Mutating an antibody Fv against YbeD

The target was the UPF0250 protein YbeD from Escherichia coli: MKTKLNELLEFPTPFTYKVMGQALPELVDQVVEVVQRHAPGDYTPTVKPSSKGNYHSVSITINATHIEQVETLYEELGKIDIVRMVL

The starting Fv, numbered sequentially along each chain, was: VH: QVQLVESGGGVVQPGRSLRLSCAASGFTFSRYAMHWVRQAPGKGLEWVAVILILGSNKYSVDSVKGRFTISRDNSKNTLFLQMNSLRAEDTAVYYCAKNGRESAVSTEMDVWGQGTTVTVSS VL: QSVLTQPPSVSAAPGQKVTISCSGSSSIVDILAVSWYQQLPGTAPKLLIYDDNKRPSGIPDRFSGSKSGTSTTLGITGLQTGDEADYYCGTVVVDLAIHVFGGGTKLTVL

All structures and mutation effects were inferred from computed models of the interface, and none was measured.

The first mutant, heavy Asn99 to Asp with heavy Ala104 to Phe, was predicted to be affinity-reducing against the starting Fv, which remained the reference, meaning the best design so far. In CDR-H3, Asn99 had made no consistent contact and Ala104 had only grazed target Thr16. The mutant could not be placed reliably, so neither the added charge nor the added bulk could be singled out.

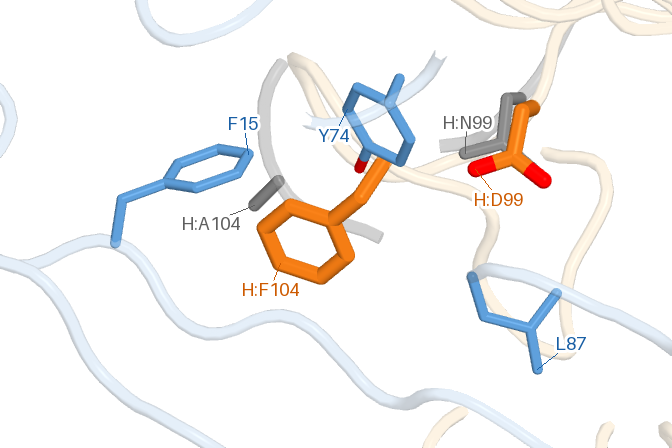
Heavy Asn99 to Asp and Ala104 to Phe near target Phe15, Tyr74 and Leu87, with the old binder overlaid on the new pose, old side chains gray, new ones orange and target residues blue. Only one of the repeated predictions is pictured each time, with dashes for its possible hydrogen bonds; the text follows the consensus of the predictions, so the two can differ.

Carrying heavy Ser103 to Arg, the binder was about unchanged in predicted binding. This CDR-H3 position still lay against target Phe15 and added a hydrogen bond to target Thr13, but heavy Leu54 lost target Tyr74, perhaps offsetting the gain. Serine stayed.

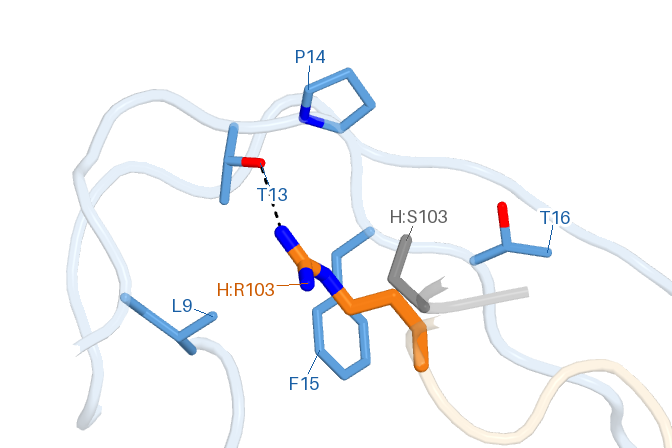
Heavy Ser103 to Arg near target Thr13, Pro14 and Phe15.

The heavy Leu54 to Tyr mutant's modelled affinity sank below the reference. In CDR-H2, leucine had nestled against the target's helical Ile67, Val70, Glu71 and Tyr74. Tyrosine gave no dependable pose, possibly because a large, rigid ring fitted that surface less well.

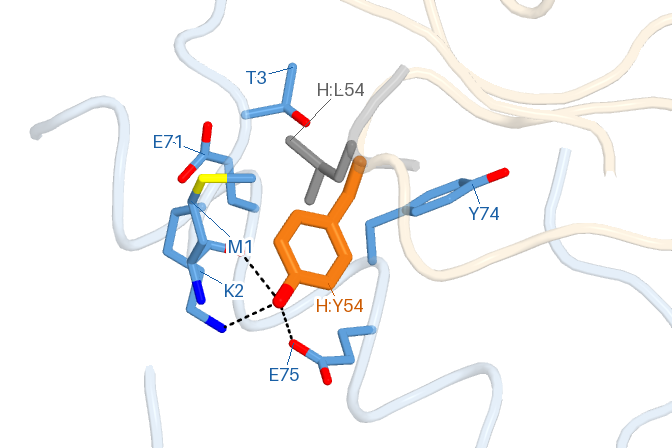
Heavy Leu54 to Tyr, old binder overlaid on the new pose, near target Thr3, Glu71 and Tyr74.

Heavy Leu52 to Met was classed as affinity-enhancing in the prediction and became the reference. Both side chains reached from CDR-H2 to target Tyr74 and Leu87. Heavy Asn57 replaced heavy Leu54 against that tyrosine, and heavy Ser103 left target Phe15. Flexible methionine may have let the loop settle differently, though the contacts offered no clear explanation.

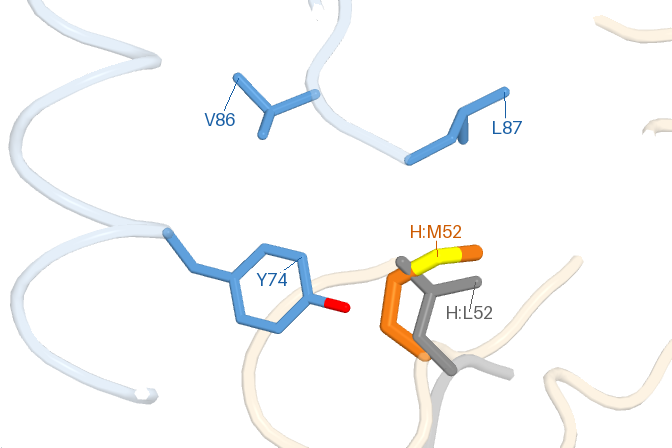
Heavy Leu52 to Met near target Tyr74, Val86 and Leu87.

With heavy Leu54 to Phe and light Ile31 to Thr, predicted binding was severely impaired. The leucine had covered target Ile67, Val70 and Glu71, while the isoleucine's CDR-L1 backbone had hydrogen-bonded to target Ser51. No trustworthy pose emerged to show which site suffered, and both mutations were dropped.

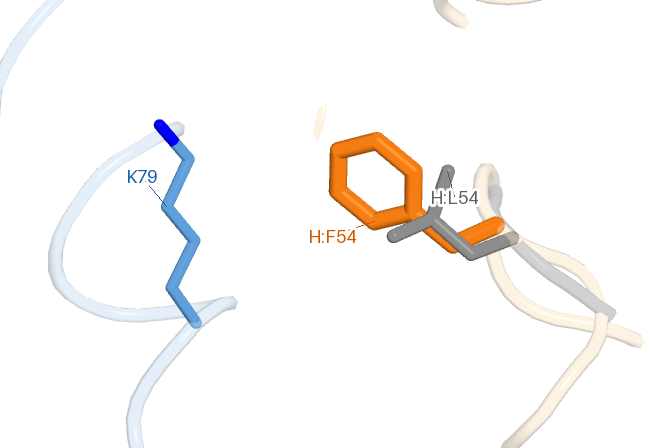
Heavy Leu54 to Phe, old binder overlaid on the new pose, near target Lys79.

The light Ala33 to Ser mutant's expected affinity stayed level with the reference. The hydroxyl gave a previously unengaged CDR-L1 position a hydrogen bond to target Lys48, while heavy-chain contacts came and went. Such a bond often only replaces one to water, which might explain the result. Alanine stayed.

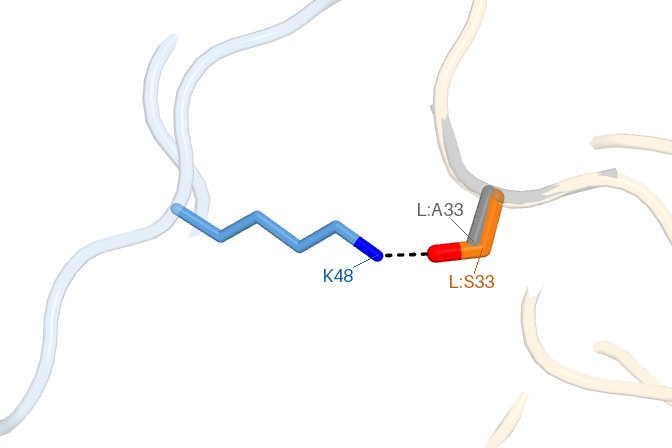
Light Ala33 to Ser beside target Lys48.

Light Asp95 to Glu was computed to be affinity-neutral and was not kept. In CDR-L3, aspartate had a hydrogen bond to target Tyr55 and a salt bridge to target Arg84. The longer glutamate lost both but still leaned on the tyrosine. New contacts between heavy Asn77 and target Glu7 may have compensated.

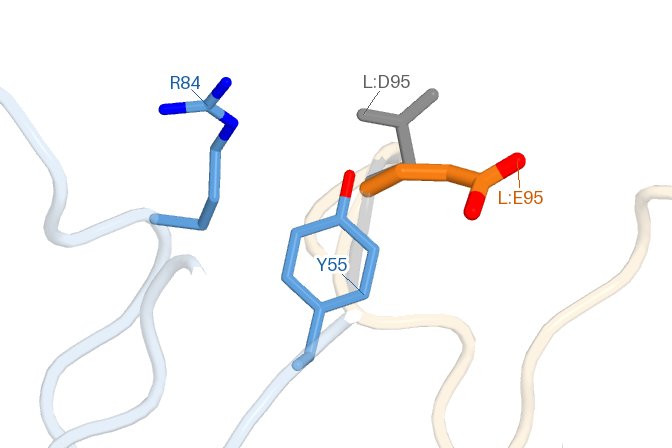
Light Asp95 to Glu near target Tyr55 and Arg84.

Carrying heavy Ser106 to Tyr and light Asp51 to Trp, the binder fell far behind the reference in modelled binding. The original residues, in CDR-H3 and CDR-L2, had just brushed target Lys18 and Lys48, respectively. Two bulky rings may have crowded those lysines, but the resulting pose was too uncertain to tell.

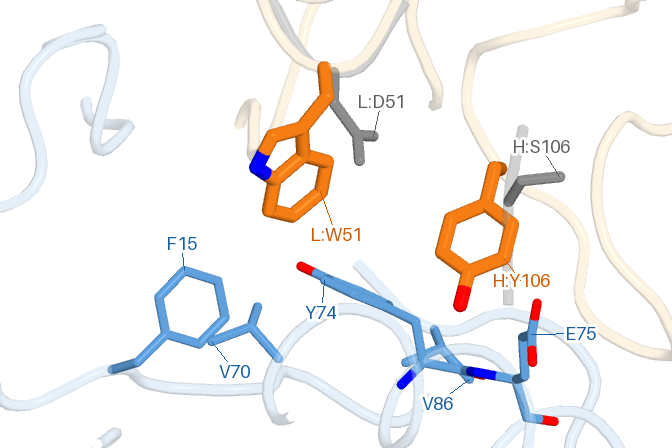
Heavy Ser106 to Tyr and light Asp51 to Trp, old binder overlaid on the new pose, near target Phe15, Tyr74 and Val86.

The heavy Ala104 to Ser mutant's predicted affinity held about level. Serine kept alanine's backbone bond to target Thr16 and its packing against target Tyr17 and Leu87. It added hydrogen bonds to target Tyr74 and the target backbone at Thr16 and Leu87. The cost of stripping water from the hydroxyl may have cancelled these gains, and the reference stood.

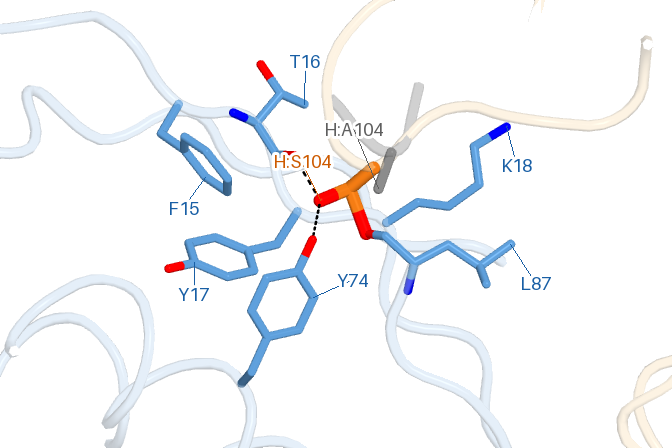
Heavy Ala104 to Ser among target Thr16, Tyr17, Tyr74 and Leu87.

Heavy Met52 to Leu with heavy Ser56 to Ile was predicted to be affinity-reducing and was discarded. Leucine still met target Tyr74 and Leu87, and isoleucine gave CDR-H2 a new contact with target Glu71, but heavy Arg31 lost target Leu9, Thr13 and Pro14. Undoing the earlier methionine gain plausibly contributed, although the pair was not separated.

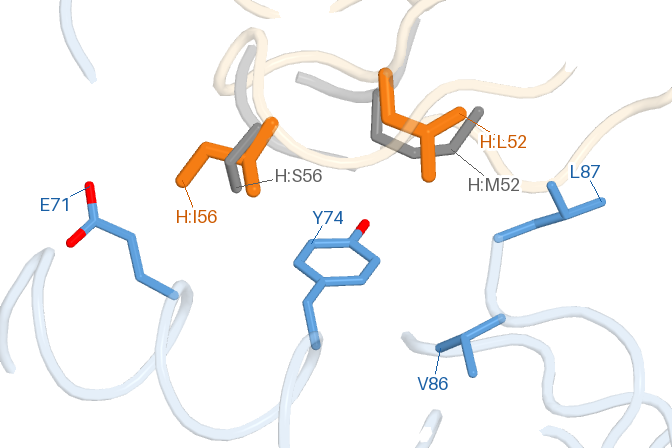
Heavy Met52 to Leu and Ser56 to Ile near target Glu71, Tyr74 and Leu87.

With heavy Arg31 to Ala, computed binding was essentially unchanged. This CDR-H1 position gave up hydrogen bonds to target Thr13 and the target Pro14 backbone and now only skimmed target Leu9, while heavy Thr28 and Ser30 found new contacts. Arginine's bonds therefore looked replaceable, though it remained in the reference.

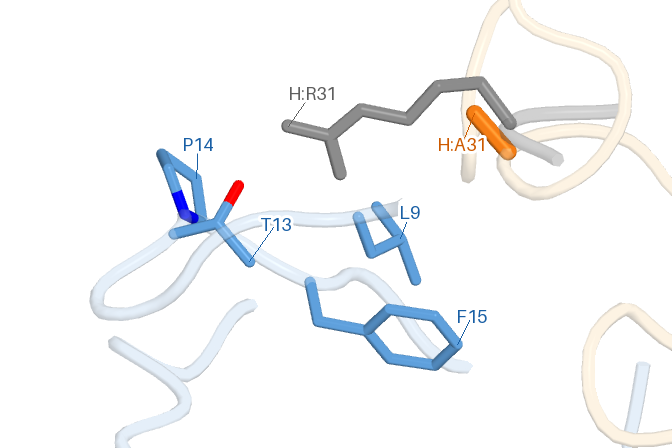
Heavy Arg31 to Ala near target Leu9, Thr13 and Pro14.

The heavy Ser56 to Thr mutant's expected affinity dropped below the reference. Serine had had no regular partner, whereas threonine grazed target Glu75 in a different binding pose. Both threonine and the earlier isoleucine branch at the beta carbon, which may not suit this part of CDR-H2.

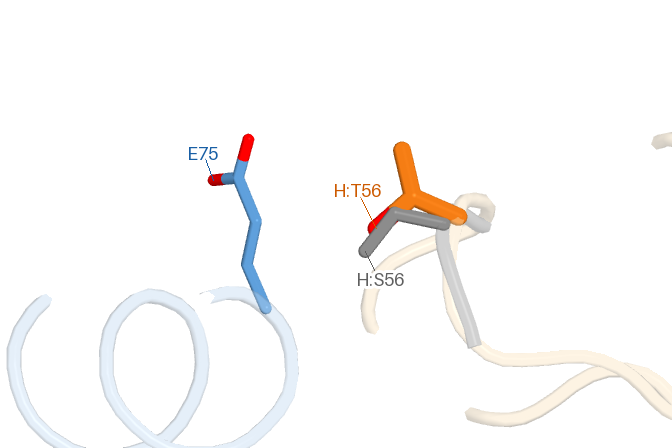
Heavy Ser56 to Thr, old binder overlaid on the new pose, near target Glu75.

Heavy Arg31 to Leu with heavy Met52 to Asn was predicted to be strongly affinity-enhancing and became the reference. Leucine kept target Leu9 without arginine's hydrogen bonds, and asparagine still met target Tyr74 and Leu87. The pose shifted: heavy Ile53 and Leu54 came onto target Tyr74, Leu54 left target Ile67, and the heavy Ala104 backbone bonded to target Ser59. A nonpolar residue at 31 and a shorter one at 52 may have allowed better seating, but neither could be credited alone.

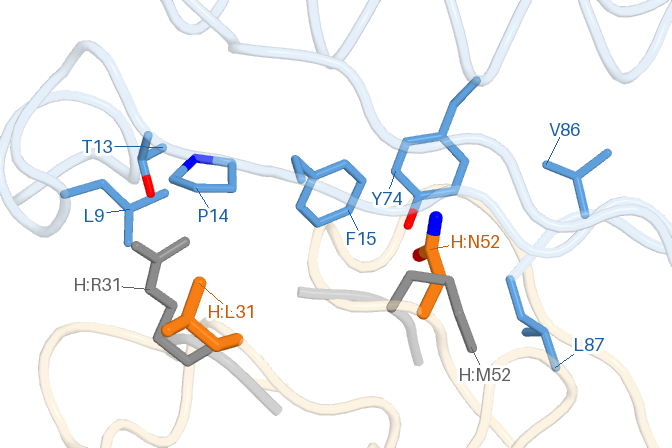
Heavy Arg31 to Leu and Met52 to Asn near target Leu9, Phe15, Tyr74 and Leu87.

Carrying light His99 to Phe, the binder roughly matched the reference in predicted binding. Neither ring at this CDR-L3 position engaged the target consistently, and the contact changes elsewhere apparently balanced out. Histidine stayed.

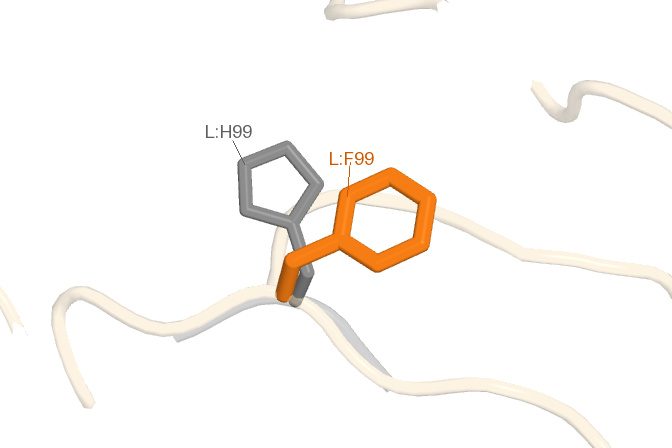
Light His99 to Phe, with no target residue near enough to draw.

When light Asp95 to Glu was tried on this reference, modelled affinity rose, and the mutation was carried forward. Glutamate still rested against target Tyr55 and traded the hydrogen bond there for one from its own backbone to target Arg84. This time aspartate had no salt bridge to lose, which may be why the same mutation fared differently.

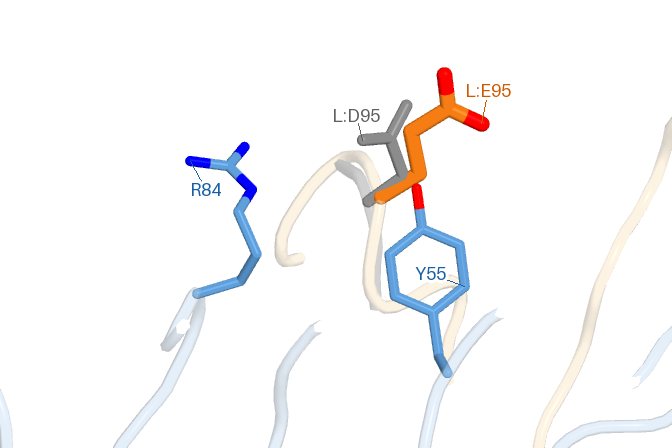
Light Asp95 to Glu beside target Tyr55 and Arg84.

Heavy Val105 to Pro was computed to be affinity-neutral and was not adopted. Valine had touched target Lys48, and proline also reached target Thr46 and Ser59. However, heavy Ala104 lost those same two partners and heavy Ser106 lost its bond to target Lys18, suggesting that CDR-H3 had mostly redistributed its contacts.

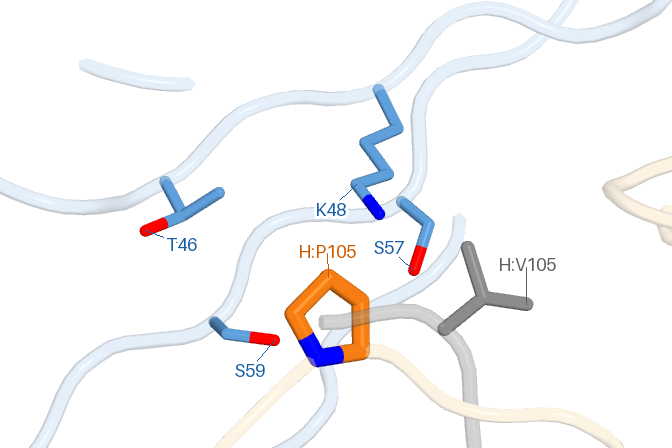
Heavy Val105 to Pro near target Thr46, Lys48 and Ser59.

With heavy Leu54 to Phe alone, predicted binding was impaired relative to the reference. The ring kept target Val70, Glu71 and Tyr74 and added target Thr3 and Ile67. Elsewhere, heavy Ala104 lost target Thr46, heavy Ser106 lost its bond to target Lys18, and light Asp51 lost its salt bridge to target Lys48. Accommodating the ring may have loosened those other contacts.

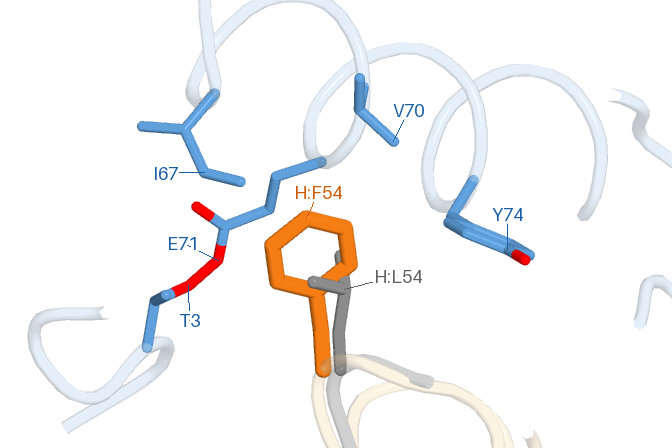
Heavy Leu54 to Phe among target Thr3, Ile67, Val70, Glu71 and Tyr74.

The best design overall carried heavy Arg31 to Leu, heavy Leu52 to Asn and light Asp95 to Glu. It had a confidently modelled interface and was predicted to bind far better than the start: VH: QVQLVESGGGVVQPGRSLRLSCAASGFTFSLYAMHWVRQAPGKGLEWVAVINILGSNKYSVDSVKGRFTISRDNSKNTLFLQMNSLRAEDTAVYYCAKNGRESAVSTEMDVWGQGTTVTVSS VL: QSVLTQPPSVSAAPGQKVTISCSGSSSIVDILAVSWYQQLPGTAPKLLIYDDNKRPSGIPDRFSGSKSGTSTTLGITGLQTGDEADYYCGTVVVELAIHVFGGGTKLTVL

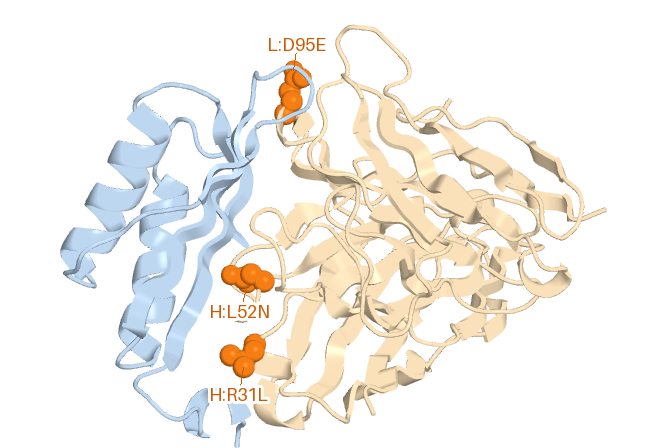
The final complex, with the target pale blue, the binder pale orange and side chains differing from the start as orange spheres.

For this target, the predictions favored medium-sized nonpolar side chains on its hydrophobic patches: heavy Leu31 on target Leu9, heavy Ile53 on target Phe15 and Tyr74, and heavy Leu54 on target Val70, Glu71 and Tyr74. Compact Asn52 on the heavy chain was favored together with Leu31, and light Glu95, beside target Tyr55 and Arg84, helped only once that pair was present.

The favored design also kept small residues at heavy 103, 104 and 106 near target Lys18, and acidic light Asp51 opposite target Lys48. Light Asp30 hydrogen-bonded to the target's Ser50 to Asn54 loop, light Leu32 and Val94 covered target Met20, and heavy Asn57 and Tyr59 bonded to the target Val86 backbone, although these five were never varied. The predictions argued against aromatics at heavy 54, beta branching at heavy 56 and, from paired mutations only, large rings at heavy 104, heavy 106 and light 51. Simply adding hydrogen bonds brought no clear predicted gain.